A tryptophan, the bulkiest of the amino acids, sat in a largely helical patch of the target, a GST N-terminal domain-containing protein from Bacillales. The same patch offered an 80-residue minibinder a mix of hydrophobic side chains, arginines and glutamates. Nobody measured binding here: all structures and outcomes are computed predictions.

Target sequence: MERSFYYPVSWSEAHRYKSVLDEEGLPYEVLSPLDLPVLGEGQVAIVFPSIPLRSYVWVRTLFASDGIGYPDPFAREIWLKK

Starting binder: NNYKFDLDQLIKDIEKEMGRLMDAKKGEVLSSAELIDLKIELAKGLKRVLDAAGVGINDDPAEVAEKIPKALNKFAPQLN

Predicted structure:
């Protein structure tokens, strides 16, 4: 899977987000600090590929913030599907 | 590929309307799980409103920007 943007979340929140994302049929993967060292202890990342704008509106509503551009935590843009 | 401005305002407006649904819990601190559940309900409601307003998955940015005010208007009455 390509990796466009991610959301760092606590371990305890991750399974709730995964459950709703699975229900919606959205593509994602979960990375640990071993895979993405900028994450803190007790955190994982919910990582998304480039998705259509309409889907991103839903995702951004769910997480209540912009995603962070993968893999650079200072990335300023994410790629959406044309 | 620069959709950020419109999305920020849309999400802010949706969060305002969701506040009416949260009135039953006035002033109470929500648990992390309860907060996530409210966000899930908001996102599901938004999906229905966007579908009803004709916001398609393949719409280009200009089409999405034109339809966003209609989606918010339909969403707001459903929350009241």
């Amino acid at each position: 899977m390509e990796r466009s943007f991610y959301y760092p979340v606590s371990w305890s929140e991750a399974h709730r987000y995964k459950s709703v994302l699975d229900e919606e049929g959205l593509p994602y993967e979960v990375l640990s600090p071993l895979d993405l060292p900028v994450l803190g202890e007790g955190q994982v990342a919910i990582v998304f590929p480039s998705i259509p704008l309409r889907s991103y509106v839903w995702v951004r509503t769910l997480f209540a913030s912009d995603g962070i551009g993968y893999p650079d935590p200072f990335a300023r843009e994410i790629w959406l599907k044309k | 590929n620069n959709y950020k401005f419109d999305l920020d305002q849309l999400i802010k407006d949706i969060e305002k309307e969701m506040g009416r649904l949260m009135d039953a819990k006035k002033g109470e601190v929500l648990s992390s799980a309860e907060l996530i559940d409210l966000k899930i309900e908001l996102a599901k409601g938004l999906k229905r409103v966007l579908d009803a307003a004709g916001v398609g998955i393949n719409d280009d940015p200009a089409e999405v920007a034109e339809k966003i005010p209609k989606a918010l208007n339909k969403f707001a009455p459903q929350l009241n």

At the start, the binder's second helix made most of the contacts, with A43 against that tryptophan, W58. The first helix reached the target's Y56, V57 and R60. Each mutant was made from the running best, initially this starting design.

## Mutant 1: N1L+I40F

In terms of predicted binding, N1L+I40F was neither a gain nor a loss. The binder's N1, at the tip of the chain, had only grazed the target's E77, while I40 in helix 2 had rested on the target's V20. Neither replacement could be placed reliably, so how the larger ring fitted stayed unclear. The starting design remained the running best.

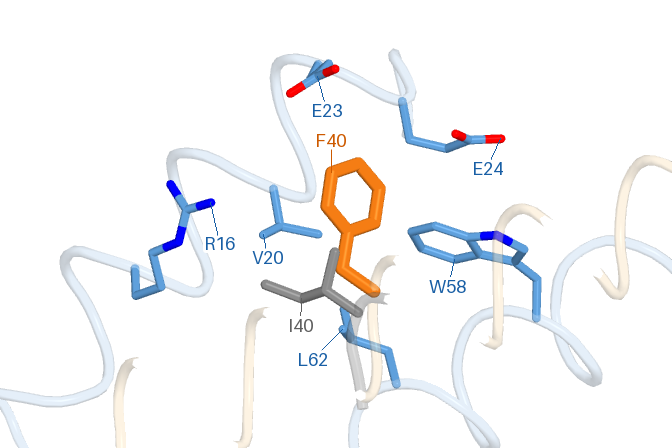
I40F, with the old side chain in gray, the new one in orange, and target residues including V20, W58 and L62 in blue. Throughout, dashed lines are the polar contacts of just the one model drawn; a bond that most other predictions lack is treated as absent in the text.

## Mutant 2: I36D

When I36D was introduced, predicted binding declined. The isoleucine in helix 2 had lain against the target's E13, R16 and Y17. The aspartate's position was uncertain, but a short, negative side chain would plausibly cover less of that surface and repel E13. The mutation was dropped.

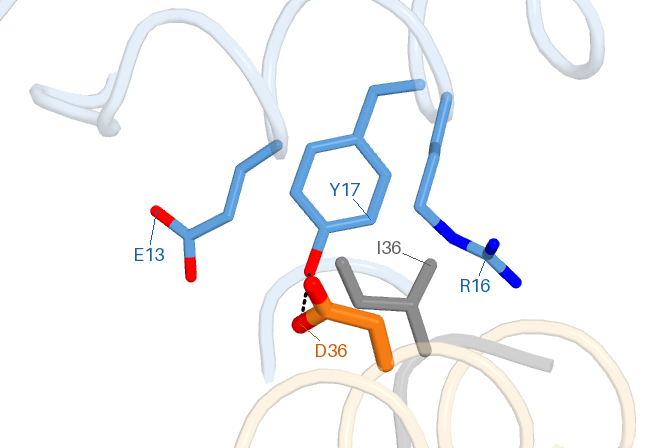
I36D beside the target's E13, R16 and Y17.

## Mutant 3: D8T+K12R

The way I see it, D8T+K12R was a non-event for modelled binding. In helix 1, D8 had formed a salt bridge with the target's R60 while sitting near its negatively charged D66, and K12 had no lasting partner. Removing an attraction and a repulsion together may have evened out, though the mutant's geometry was too uncertain to tell. Neither mutation was kept.

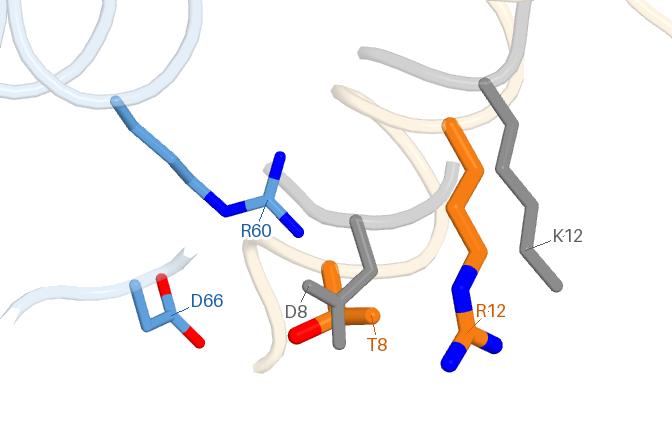
D8T+K12R with the target's R60 and D66.

## Mutant 4: L10D

For predicted binding, L10D was a step backward and was discarded. L10 in helix 1 had no stable contact with the target, and the aspartate could not be located with confidence, so contacts do not explain the result. Perhaps the leucine helped hold the binder's helices together, a job that suits a charged residue poorly.

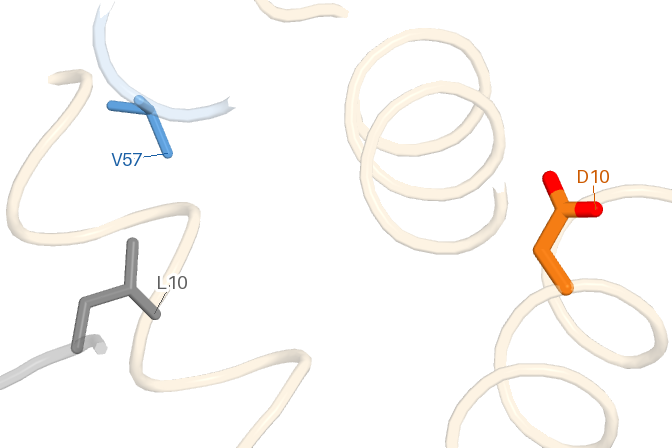
L10D overlaid on the earlier design's pose, with the target's V57.

## Mutant 5: D60I+A76L

With D60I+A76L in place, predicted binding improved greatly, making this the new running best. Neither original residue had touched the target consistently. Now I60, in the loop before helix 3, leaned on the target's R54, and L76, within helix 3, met the target's A64.

The whole binder also shifted. Its Y3 left the target's L53, and its L7 left Y56 and V57. In exchange, binder A65 met target L53, binder N73 hydrogen-bonded to target R60, and binder L79 reached target A64. The added hydrophobic surface probably helped draw helix 3 into the interface, but the credit cannot be divided between the mutations.

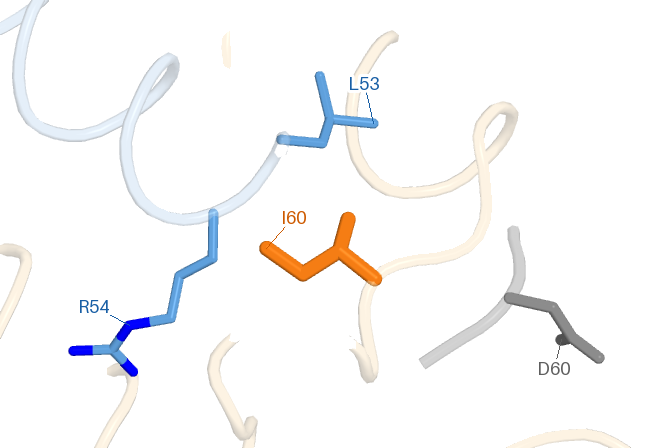
D60I by the target's L53 and R54, with the old binder overlaid on the new pose.

## Mutant 6: L50F

I read L50F as a gain for predicted binding, and it joined the running best. The leucine in helix 2 had rested against the target's R54. Phenylalanine kept that contact and also reached the target's V57. A broad aromatic face can lie along an arginine side chain, which may be why it suited this spot.

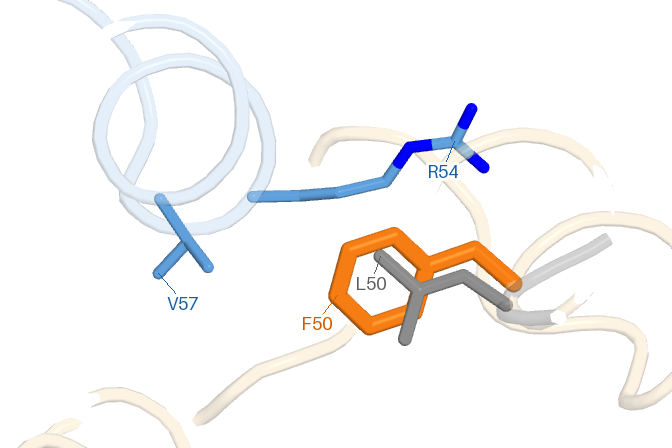
L50F with the target's R54 and V57.

## Mutant 7: K39T+A43R

In terms of computed binding, K39T+A43R was a large step backward and was not retained. In helix 2, K39 had hydrogen-bonded to the target's Y17 and touched its L62 and A64. The binder's A43 had nestled against the target's W58 and L62, with a backbone hydrogen bond to W58.

No dependable arrangement emerged for the mutant. Threonine may be too short to replace the lysine, and arginine too large for the alanine's space. Either or both could account for the loss.

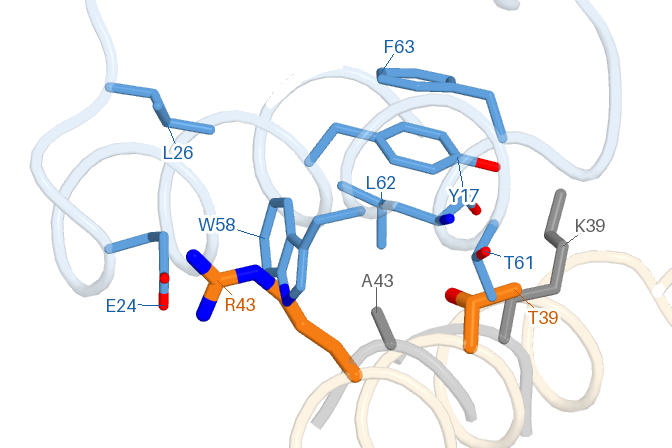
K39T+A43R overlaid on the earlier design's pose, with target residues including Y17, W58 and L62.

## Mutant 8: F50I

When F50I entered the running best, predicted binding fell sharply. The ring had covered the target's R54 and V57, whereas isoleucine only skimmed R54. A new contact between binder A43 and target T61 did not compensate. Isoleucine is hydrophobic too, but it branches next to the backbone, so shape and reach seem to matter here. F50 stayed.

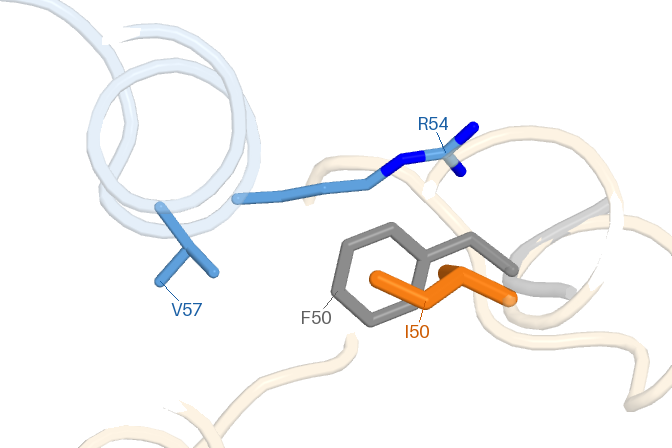
F50I alongside the target's R54 and V57.

## Mutant 9: A33Q

To my eye, A33Q made no real difference to predicted binding. The alanine in helix 2 had just brushed the target's R16, and the longer glutamine did no more, despite its ability to form hydrogen bonds. That fits a position on the rim of the interface. Alanine was retained.

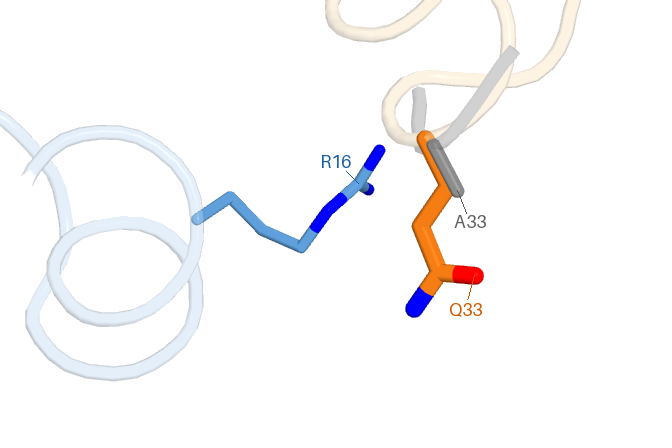
A33Q near the target's R16.

## Mutant 10: F50P

For modelled binding, F50P was a major setback. It removed the ring that had lain on the target's R54 and V57, and the proline's placement was unresolved. Proline also lacks the backbone hydrogen that helices use for internal bonding, so it may have distorted helix 2. The running best kept F50.

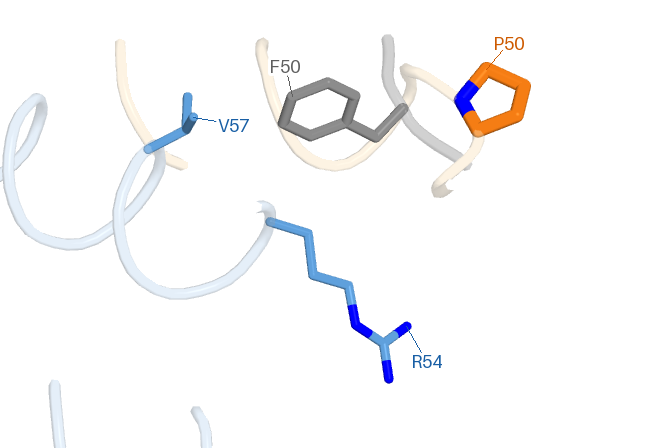
F50P with the target's R54 and V57.

## Mutant 11: K47R

When K47R was introduced, predicted binding held steady. The lysine in helix 2 had leaned against the target's E24, and arginine made this a salt bridge. However, it also brought positive charge near the target's R54, and binder F50 lost touch with target V57. These effects may have offset one another. The mutation was left out.

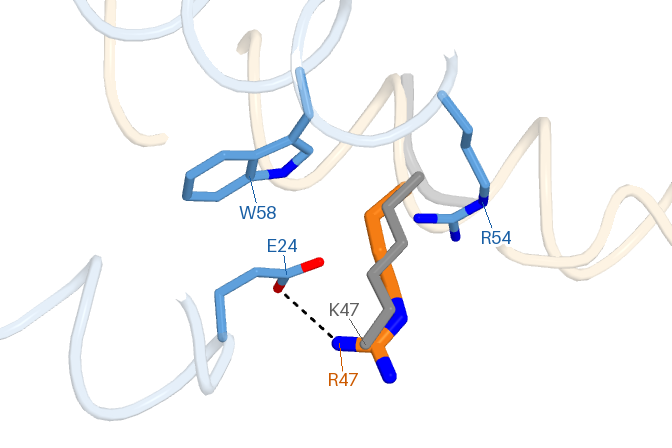
K47R among the target's E24, R54 and W58.

## Mutant 12: I36Q

As I see it, I36Q was neutral for computed binding, and it was not adopted. Glutamine preserved the isoleucine's contacts with the target's E13, R16 and Y17 and added a hydrogen bond to the backbone of E13. Elsewhere, binder I68 parted from target V57, and binder P69 from target R60. Compared with the earlier aspartate, this suggests that the site tolerates a polar side chain if it is longer and uncharged.

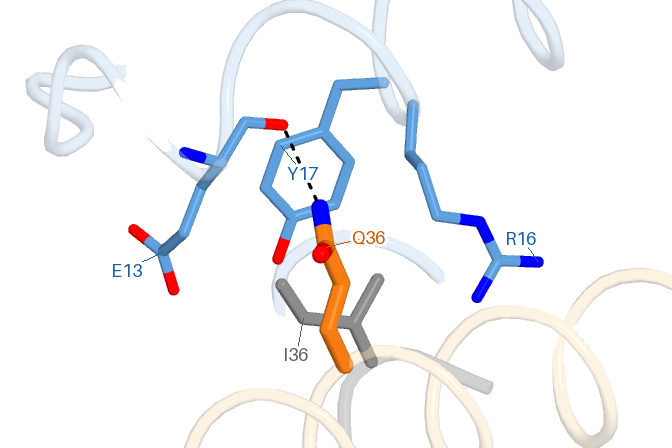
I36Q against the target's E13, R16 and Y17.

## Mutant 13: P69M

In terms of predicted binding, P69M was an improvement, and the mutant became the running best. The proline in helix 3 had touched the target's V57 and R60. Methionine held on to both and extended to the target's Y56, where its long, flexible, nonpolar chain probably suited the aromatic ring. The gain came even though binder F50 and I68 lost contact with target V57, and binder I60 with target L53.

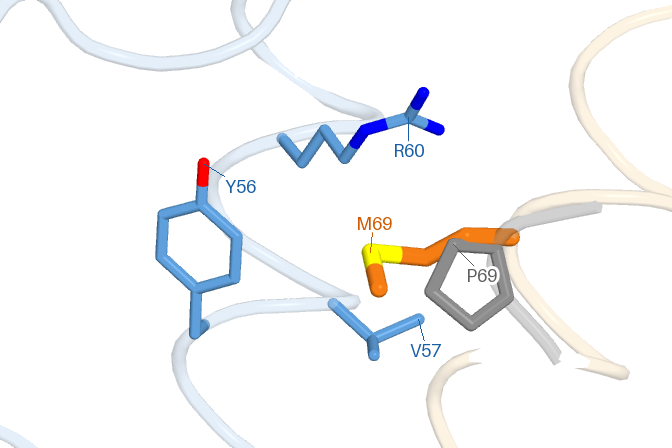
P69M with the target's Y56, V57 and R60.

## Mutant 14: N73D

With N73D added, expected binding stayed level. The hydrogen bond from this helix 3 position to the target's R60 became a salt bridge. Charged groups pay a price for giving up surrounding water, which may explain why the charge pair offered no advantage. N73 remained.

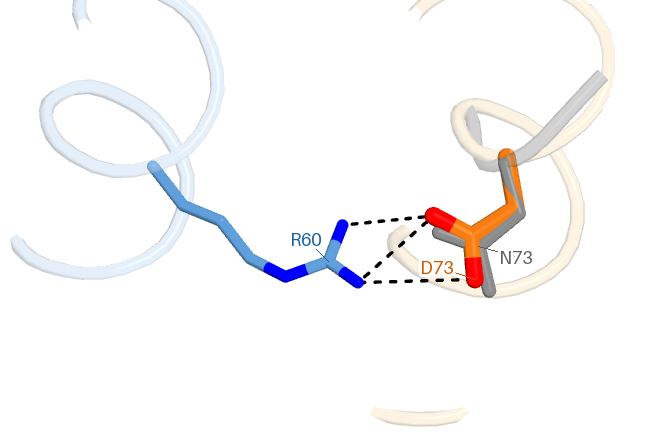
N73D beside the target's R60.

## Mutant 15: S32D

I would call S32D a non-event for predicted binding. The serine, early in helix 2, had made only glancing contact with the target's E13. Aspartate put a like charge near that glutamate with no evident penalty, perhaps because water screens charges at the edge of the interface. It was not carried forward.

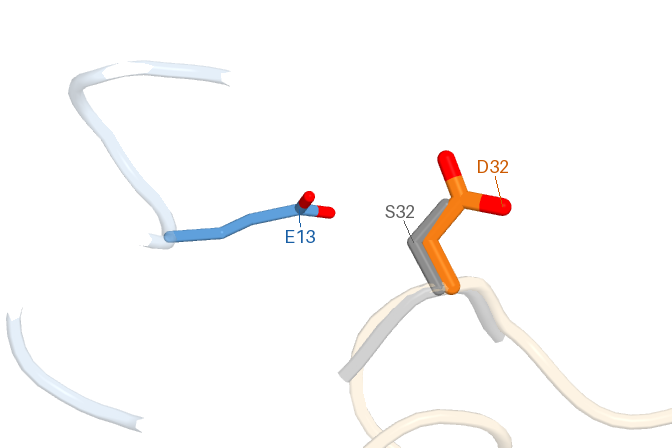
S32D near the target's E13.

## Mutant 16: D51P

For computed binding, D51P was a step down, so D51 stayed. This aspartate, late in helix 2, had formed a salt bridge with the target's R54, while proline found no lasting partner. Binder K39 also lost its hydrogen bond to target Y17, and both K39 and I40 came off target L62.

A new salt bridge from binder K47 to target E24 and a contact from binder E66 to target L53 did not make up the difference. The missing charge and a disturbed helix are both plausible causes.

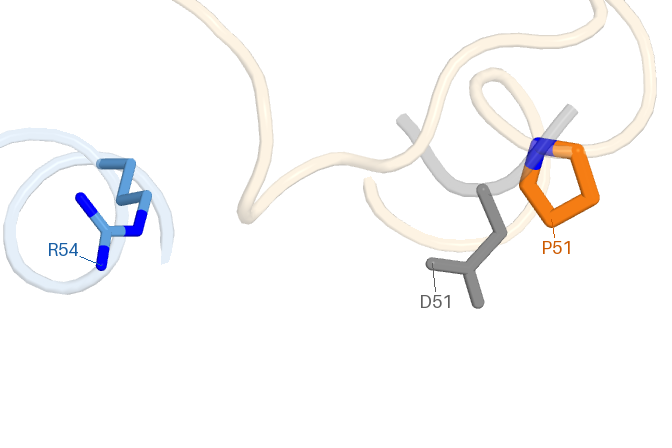
D51P with the target's R54.

## Mutant 17: N80H

When N80H was introduced, modelled binding was essentially unchanged. The binder's last residue hydrogen-bonded to the backbone of the target's A64 in both versions, and histidine also rested against that alanine. Extra contact at a potentially mobile chain end may be worth little. Asparagine was kept.

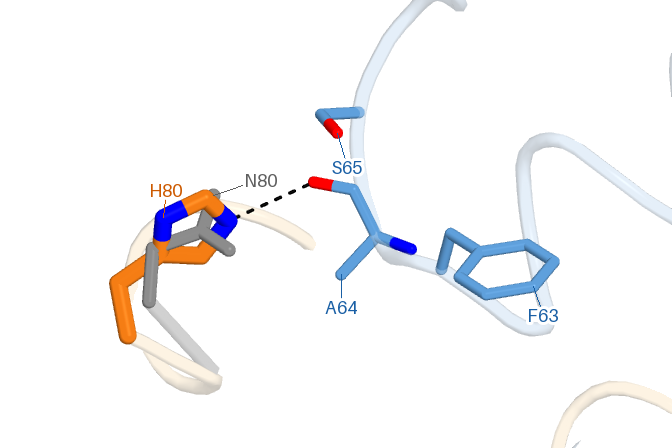
N80H by the target's F63, A64 and S65.

## Mutant 18: L72M

On my reading, L72M neither helped nor hurt predicted binding. The leucine in helix 3 had lightly brushed the target's V57, R60 and T61, and methionine settled onto T61. Binder S32 gained a hydrogen bond to target E13, and binder A43 and F50 reached target T61 and V57, respectively. Meanwhile, the salt bridge from binder K44 to target E23 disappeared. This looked like an even trade, and L72 stayed.

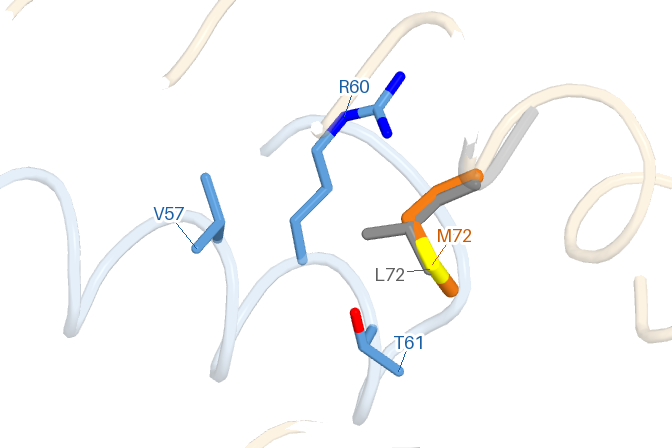
L72M with the target's V57, R60 and T61.

## Mutant 19: I36L+A43S

In terms of predicted binding, I36L+A43S was a step backward and was set aside. Both helix 2 positions kept their partners: the target's E13, R16 and Y17 for L36, and its W58 and L62 for S43.

The differences lay elsewhere. Binder A33 gained a backbone hydrogen bond to target R16, and binder L46 met target T61. But binder I40 left target L62, binder K44 lost its salt bridge to target E23, and binder V55 lost its backbone hydrogen bond to target R54. The helix may have seated differently, though neither mutation can be singled out.

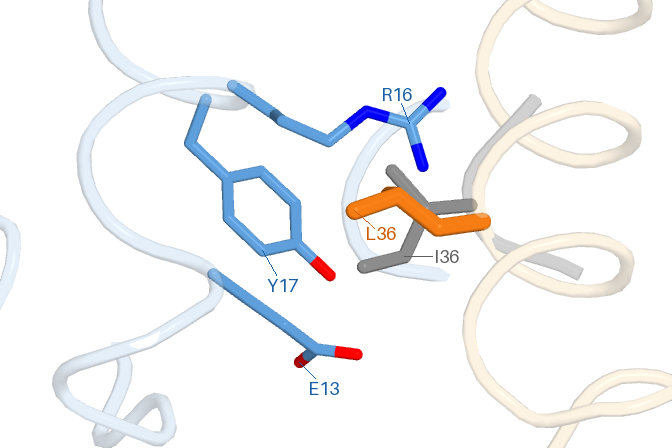
I36L beside the target's E13, R16 and Y17.

## The overall best

The best design carried L50F+D60I+P69M+A76L and was predicted to bind far better than the start.

Its sequence: NNYKFDLDQLIKDIEKEMGRLMDAKKGEVLSSAELIDLKIELAKGLKRVFDAAGVGINDIPAEVAEKIMKALNKFLPQLN

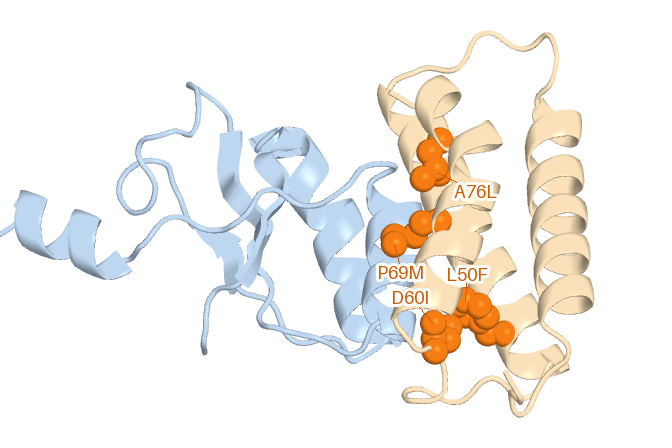
The final complex, with the target in pale blue, the binder in pale orange, and side chains that differ from the start as orange spheres.

## What this target wants

The predictions favored a binder that engaged the target with both helix 2 and helix 3. On helix 2, that meant an uncharged side chain such as isoleucine or glutamine at position 36, against the target's E13, R16 and Y17. The best design also kept the long K39 reaching target Y17 and the small A43 against target W58, although those positions were only changed in double mutants.

Around the target's R54, the favored arrangement combined an aromatic ring at binder position 50, an acid at 51 and a hydrophobic residue at 60. On helix 3, it placed methionine at 69 against the target's Y56, V57 and R60, asparagine or aspartate at 73 facing R60, and leucine at 76 on the target's A64. The evidence for binder positions 60 and 76 applied only to the pair.

The models argued against proline at binder positions 50 and 51, isoleucine at 50, and aspartate at 10 or 36. They gave no clear reward for extra salt bridges or changes at the rim, favoring instead hydrophobic side chains with the shape and reach to meet the target's helix from L53 onward.